The starting design was a 66-residue minibinder that laid its second helix along the helices of a DUF5082 domain-containing protein from Bacillaceae. The following loop and third helix extended this largely hydrophobic interface, while the acidic N-terminal stretch made no lasting contact.

Target sequence: MSSFSHVNYLHSRKGSIHSQIQSNTTLISDLEAKISRLQTALREISSSLTSLESEKSSIDSLSIDESSWRGKKKEDFQKKYDQFKESVKTYISNVVDAKEAIANDIKRYENEKALCHSSIASLQNTLQSLDIQIAQAQRELS

Starting binder sequence: DEEEEEEEEEEEEEEEDDYASKTALDKLRYRIVKIRKIVSRLSKNLPGYNLDSPFKDILEVFNDEV

Computed backbone of the complex, before any changes:
């Protein structure tokens, strides 16, 4: 391979590396947007969870004096009331699980972003090495 | 006529039974409305996190009271 062909190859490699840096930079921007949206979601779900727990506590402390109720209306209300409380309890558990899932997604995207930054640093080091190789190859052409 | 389900004393005396039941239901109704709003917001804003409303059947049963 001639030195002229080698210089052309090295320049082509630099172009490819610049494209990879740009791709990683775009991915970082996308990951930052996802993290920002999930951080907002985490704040909202945490506030909603606190509100749901407060409402459940208020319902649990609601003393319905059953001695003042009679017959079938008492039984029907009790069944509905118990079903509602169980549904709220189950839903709160789902909200806790969702909050954890959102936090885990944020952590995963932060790790992906860190890998993108590491890739860019490595690619920048390769660009420096290629500059040296190009300068040396150009000297051989003269 | 009765208010909701109990209006006439013949059924259970428009006394403390009916009054206490109505007051307790009003308090419960307020909490159910608040919970439904929170659940609706969560379900809309966070699809795919298993936060769909569980209350469709239960809230329908309470419609006359809450």
């Amino acid at each position: 391979m001639s030195s002229f062909s080698h210089v052309n190859y090295l320049h082509s490699r630099k172009g490819s590396i610049h494209s990879q840096i740009q791709s990683n930079t775009t991915l970082i921007s996308d990951l930052e947007a996802k993290i920002s949206r999930l951080q907002t979601a985490l704040r909202e779900i945490s506030s909603s969870l606190t509100s749901l727990e407060s409402e459940k506590s208020s319902i649990d402390s609601l003393s319905i004096d059953e001695s003042s109720w009679r017959g079938k209306k008492k039984e029907d209300f009790q069944k509905k009331y118990d079903q509602f409380k169980e549904s709220v309890k189950t839903y709160i558990s789902n909200v806790v699980d969702a909050k954890e899932a959102i936090a885990n997604d944020i952590k995963r995207y932060e790790n992906e972003k860190a890998l993108c930054h590491s890739s860019i640093a490595s690619l920048q080091n390769t660009l420096q090495s290629l500059d040296i190789q190009i300068a040396q190859a150009q000297r051989e052409l003269s | 006529d009765e208010e909701e389900e109990e209006e006439e004393e013949e059924e259970e005396e428009e006394e403390e039974d009916d009054y206490a039941s109505k007051t307790a239901l009003d308090k419960l109704r307020y909490r159910i409305v608040k919970i439904r709003k929170i659940v609706s917001r969560l379900s809309k804003n966070l699809p795919g996190y298993n936060l769909d409303s569980p209350f469709k059947d239960i809230l329908e049963v309470f419609n006359d009271e809450v």

All structures and changes in binding described here were predicted by computation, not measured. Every mutation was in the binder, and each variant was compared with the parent sequence, the best design up to that point.

The first variant combined Glu16→Asp, away from the interface, with Ser43→Asn, where the serine grazed target Tyr91. It came out far behind in the prediction. Asn43 hydrogen-bonded to Tyr91, while the backbone of binder Leu51 lost its bond to that residue, suggesting an unfavorable exchange of partners.

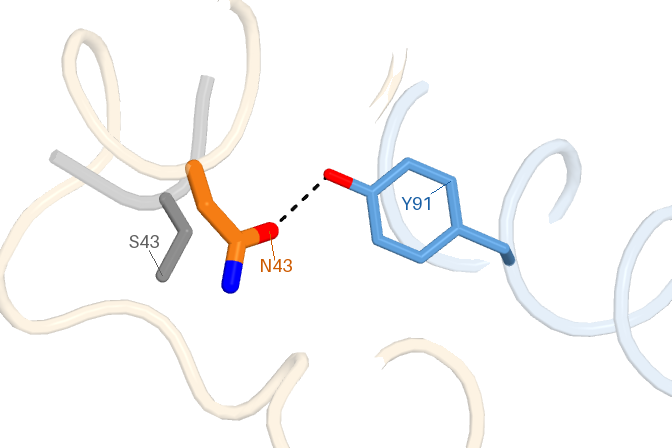
Ser43→Asn is shown beside target Tyr91, with the old side chain gray, the new one orange and the target blue. In every panel, a dashed line is a polar contact in that particular model; the text follows the consensus of the predictions, so the two can differ.

Val39→Leu and Phe62→Leu replaced residues resting on target Tyr91 and on target Phe77 and Lys80, respectively. The prediction put this pair behind the parent sequence. Leu39 added target Leu52, but Leu62 kept only Phe77, and binder Ile35 left target Phe84 and Val88. Either crowding at position 39 or loss of the aromatic ring could have been responsible.

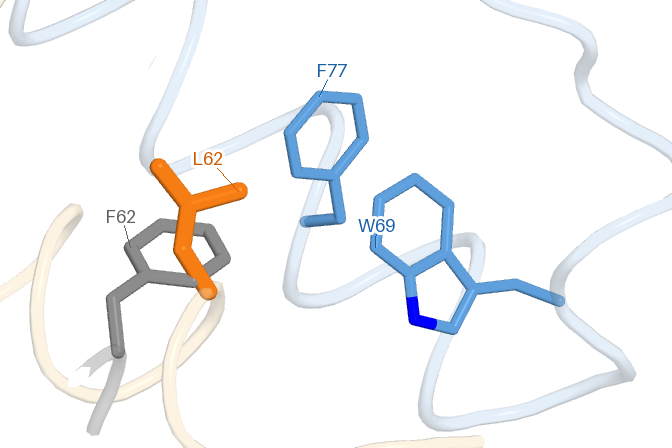
Phe62→Leu is overlaid near target Trp69 and Phe77.

Ala24→Tyr enlarged a residue that just reached target Leu62 and Ile64, and Leu46→Ile reshaped one lying against target Ile45 and Ile102. The variant came out level in the prediction. Tyr24 covered target Leu62, Ile64, Trp69 and Phe77 and hydrogen-bonded to the Asp65 backbone, while Ile46 traded Ile102 for Ala41. Losses elsewhere, including binder Leu25 against Phe77, may have offset the gains.

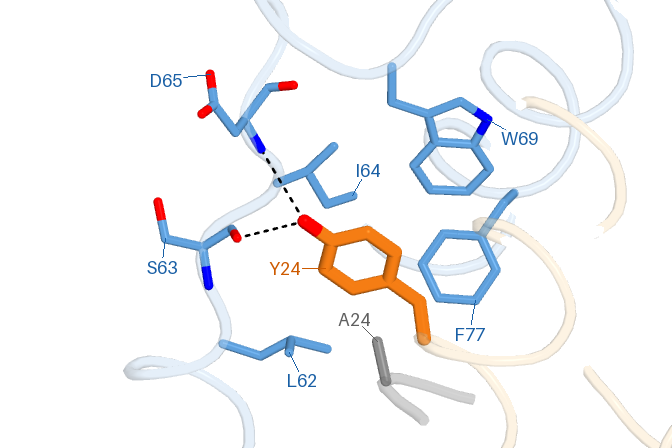
Ala24→Tyr is shown with target Leu62, Ile64, Asp65, Trp69 and Phe77.

Ala24→Tyr was also made alone, replacing the same lightly engaged alanine. Predicted binding was essentially unchanged. The ring met target Leu62, Ser63, Ile64 and Phe77, but binder Leu25 again lost Phe77, so tyrosine apparently redistributed the packing without improving it.

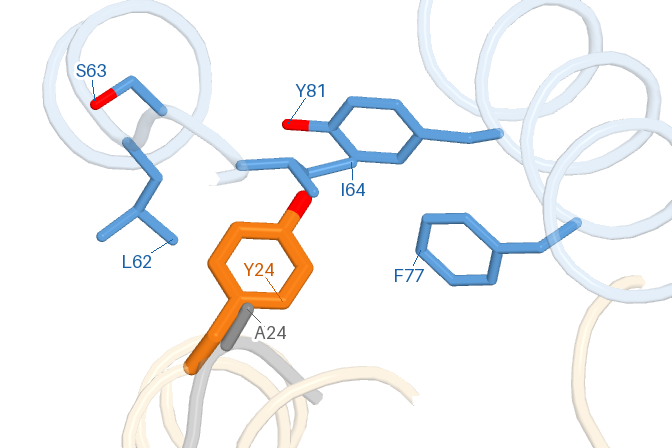
Ala24→Tyr is shown with target Leu62, Ser63, Ile64, Phe77 and Tyr81.

Ile32→Lys introduced a charge where isoleucine touched target Phe84. This variant finished about even with the parent sequence in the prediction. Lysine kept the contact, probably because its long hydrocarbon stem could substitute for a nonpolar side chain.

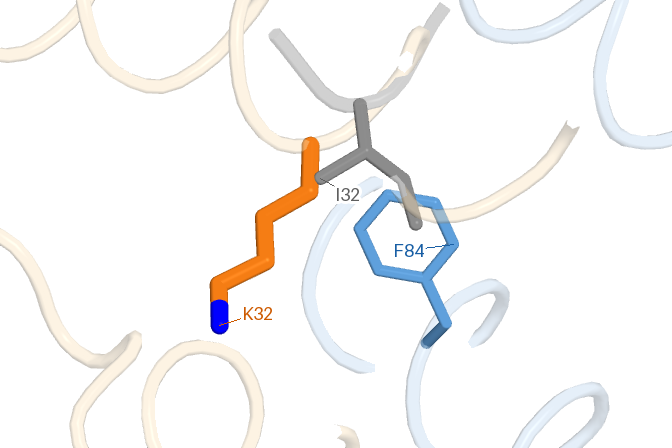
Ile32→Lys is shown beside target Phe84.

Ala24→Met was paired with Arg41→Val, altering residues that skimmed target Leu62 and Ile64 and target Glu44 and Ser48, respectively. Together they came out behind in the prediction. Met24 settled against target Leu62, Ile64, Trp69 and Phe77, whereas Val41 had no stable partner. The contacts did not explain the decline, although removing a positive charge near Glu44 may have contributed.

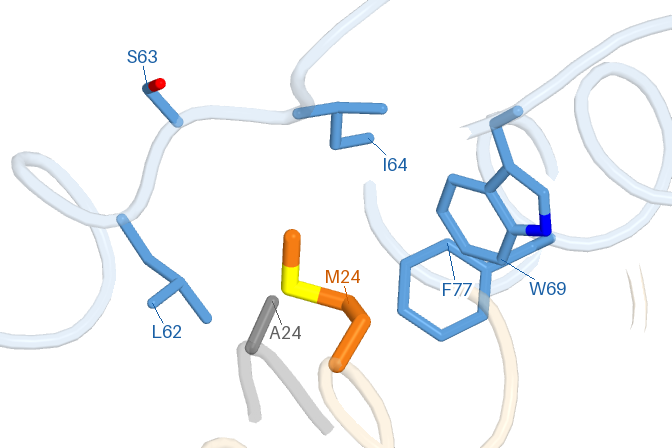
Ala24→Met is shown among target Leu62, Ile64, Trp69 and Phe77.

Asp17→Asn changed a residue brushing target Ser68, and Phe55→Tyr added a hydroxyl to a ring seated on target Phe84, Ser87 and Val88. In the prediction, the variant fell behind. Asn17 engaged Ser68 more closely, but Tyr55 left its site for target Tyr91, perhaps because the hydroxyl fitted poorly in that mostly nonpolar patch.

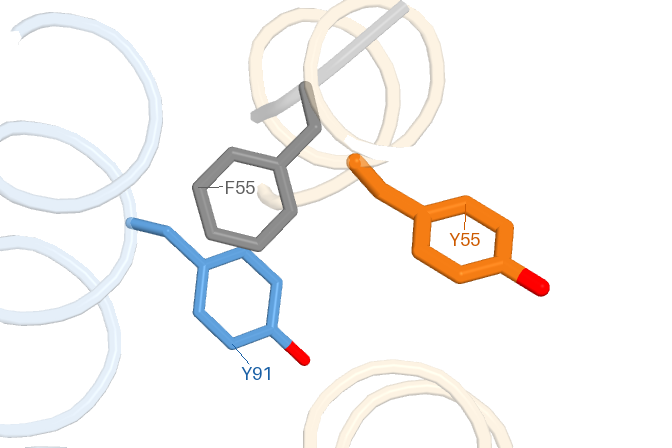
Phe55→Tyr is overlaid beside target Tyr91.

Ile32→Val and Ile38→Ala shortened side chains touching target Phe84 and target Ser48, Ser51 and Leu52, respectively. The parent sequence stayed ahead in the prediction. Val32 retained Phe84, but Ala38 reached only Leu52, the binder shifted, and its Lys34 lost a salt bridge to target Glu55. Bulk at position 38 may have helped seat the helix.

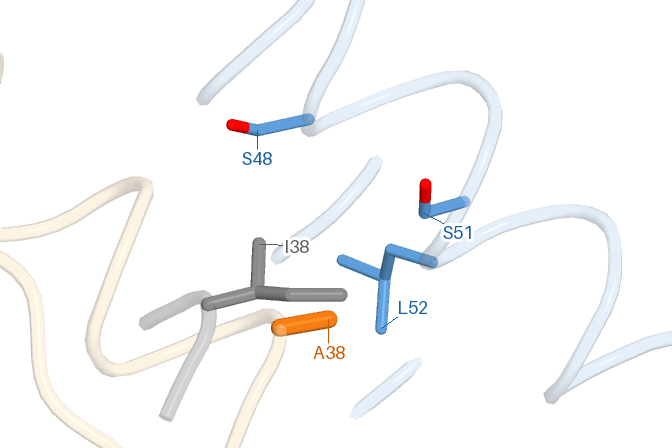
Ile38→Ala is shown with target Ser48, Ser51 and Leu52.

Arg31→Gln removed an arginine that formed a salt bridge with target Glu55 and lay along Ser58 and Ile59, while Ile32→Met altered its neighbor on target Phe84. This combination ended far behind in the prediction. Gln31 touched only Ile59, and Met32 stayed on Phe84. Since position 32 had tolerated lysine, the lost charge pair was the likelier cause, though neither mutation was tested alone.

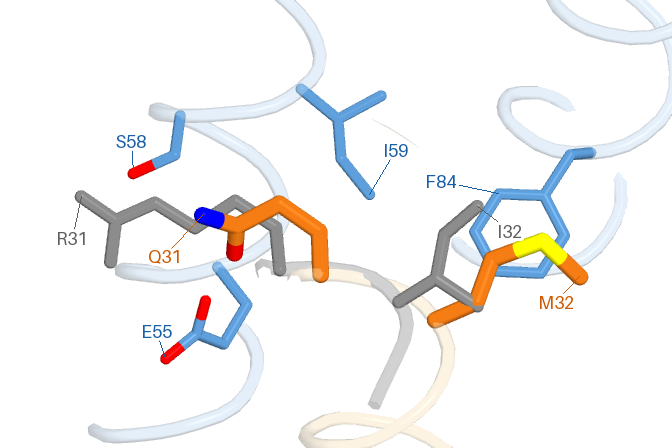
Arg31→Gln and Ile32→Met are shown with target Glu55, Ser58, Ile59 and Phe84.

Glu5→Gln neutralized an N-terminal residue with no regular target partner. The prediction placed it neither ahead nor behind. Glutamine was equally unengaged, consistent with a position outside the interface.

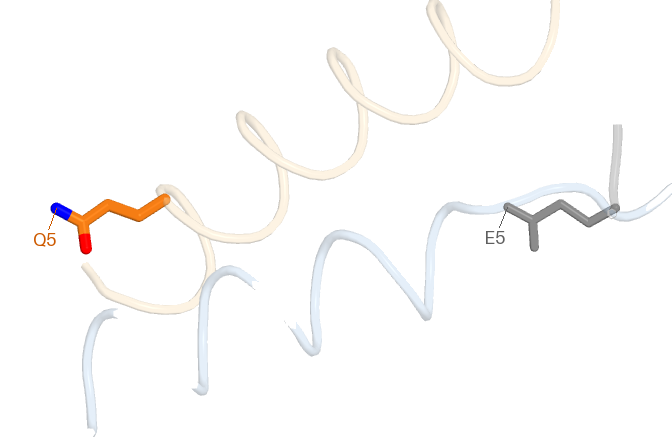
Glu5→Gln is overlaid with no target residue near enough to draw.

Glu5→Asp and Glu6→Asp shortened two acidic residues, neither in sustained contact with the target. The predicted result was roughly a tie. The aspartates kept the charge and found no lasting partners, which presumably explained the indifference.

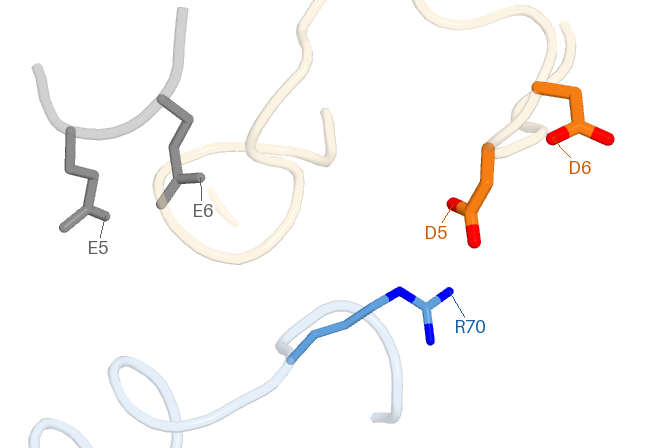
Glu5→Asp and Glu6→Asp are overlaid near target Arg70.

Tyr49→Trp replaced a loop residue that lay on target Ala98, Ala101 and Ile102 and hydrogen-bonded to Asp105, and Ile58→Gln replaced one touching target Phe84. The variant came out behind in the prediction. Trp49 kept only the two alanines, and Gln58 scarcely reached the target. Both the larger ring and a polar amide beside Phe84 were plausible liabilities.

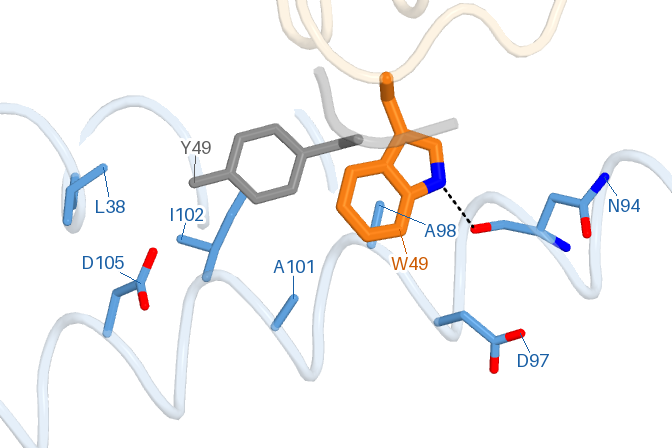
Tyr49→Trp is shown with target residues including Ala98, Ala101, Ile102 and Asp105.

Glu11→Lys, outside the interface, accompanied Leu51→Arg, where leucine nestled among target Tyr91, Asn94, Val95 and Ala98 and made a backbone hydrogen bond to Tyr91. The prediction left this variant far behind. Neither new residue held on to the target, and binder Phe55 lost target Phe84 and Ser87. Most likely, a long charged side chain could not occupy the leucine's largely hydrophobic site.

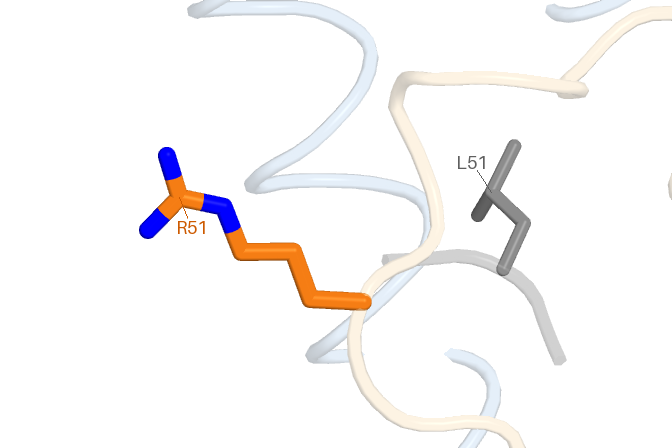
Leu51→Arg is overlaid with no target residue near enough to draw.

Leu51→Met and Phe55→Tyr altered that same leucine and the ring on target Phe84, Ser87 and Val88. They came out behind the parent sequence in the prediction. Met51 preserved much of the packing but lacked target Ala98 and the hydrogen bond. Tyr55 again moved to target Tyr91, strengthening the suspicion that the hydroxyl was unfavorable without isolating its effect.

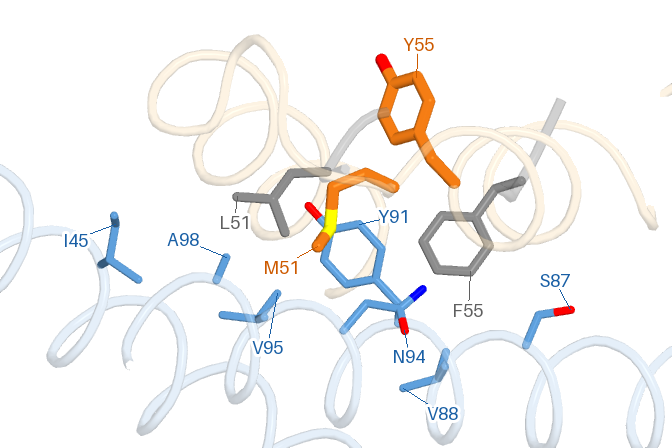
Leu51→Met and Phe55→Tyr are shown with target Ser87, Val88, Tyr91, Asn94, Val95 and Ala98.

Leu46→Glu and Pro54→Ile replaced a leucine on target Ile45 and Ile102 and a proline on target Tyr91. This variant dropped far behind in the prediction. No reliable bound arrangement emerged, so there were no contacts to interpret. A charge facing hydrophobic residues, or loss of a proline shaping the third helix, might have disrupted the fit.

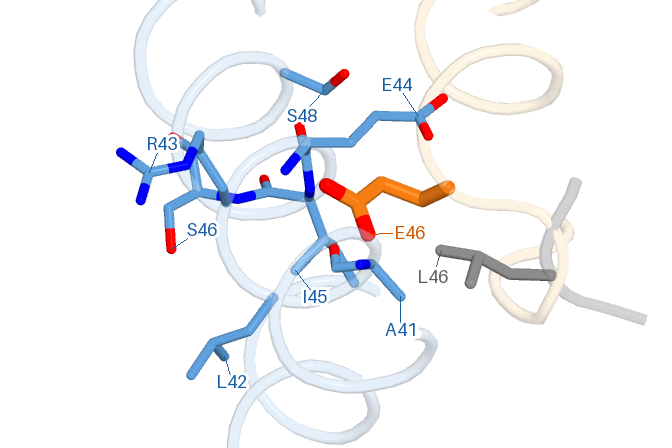
Leu46→Glu is laid onto the parent pose near target Ala41, Glu44, Ile45 and Ser48.

Ile35→Phe enlarged a central residue of the second helix that touched target Leu52, Glu55, Phe84 and Val88. It came out ahead in the prediction and was carried into a new parent sequence. The ring kept Leu52, Glu55 and Val88 and reached target Lys56 in place of Phe84. The binder shifted, bringing its Leu42 onto target Tyr91 and drawing its loop off target Ala101 and Ile102. The larger side chain probably filled the space between the target helices better.

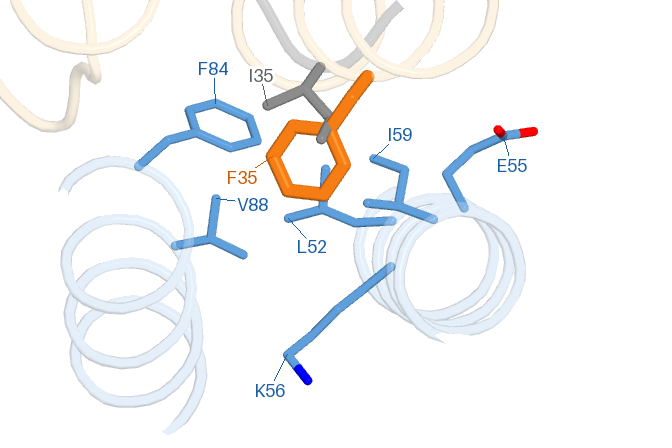
Ile35→Phe is shown among target Leu52, Glu55, Lys56, Ile59, Phe84 and Val88.

Leu42→Ile and Tyr49→Leu were made in this new parent sequence, where Leu42 touched target Ile45, Ser48 and Tyr91 and Tyr49 touched target Asn94 and Ala98. The pair moved ahead in the prediction, and both were kept. Ile42 lay against target Ser48, Tyr91 and Val95, and Leu49 against Tyr91, Asn94 and Val95. Aliphatic packing converging on Tyr91 and Val95 plausibly suited the shifted pose, although the two contributions could not be separated.

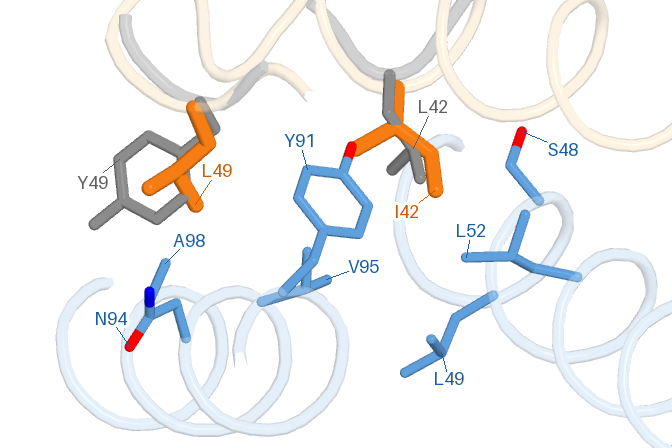
Leu42→Ile and Tyr49→Leu are shown with target Ser48, Tyr91, Asn94, Val95 and Ala98.

The best design overall carried Ile35→Phe, Leu42→Ile and Tyr49→Leu. It came out ahead of the starting design in the prediction, with a confidently modelled interface.

Final binder sequence: DEEEEEEEEEEEEEEEDDYASKTALDKLRYRIVKFRKIVSRISKNLPGLNLDSPFKDILEVFNDEV

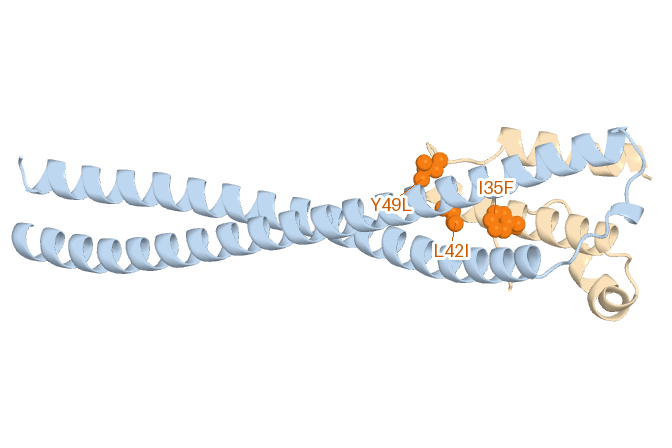
The final complex is shown with the target pale blue, the binder pale orange and the mutated side chains as orange spheres.

Overall, the predictions favored a continuous hydrophobic face on the binder. It comprised Leu25 and Leu28 near target Trp69 and Phe77, an aromatic Phe35 between target Leu52 and Val88, a bulky Ile38 on target Leu52, and aliphatic Ile42, Leu49 and Leu51 around target Tyr91. They also favored keeping binder Arg31 paired with target Glu55, Leu46 on target Ile45, and nonpolar Phe55 and Ile58 on target Phe84. Extra bulk at binder position 24, lysine at 32 and conservative changes near the N-terminus brought no predicted gain. The clearest changes to avoid, each inferred from paired mutations, were a charge at binder position 46 or 51, loss of Arg31 and asparagine at 43, followed by a hydroxyl on the ring at 55 and truncation at 38.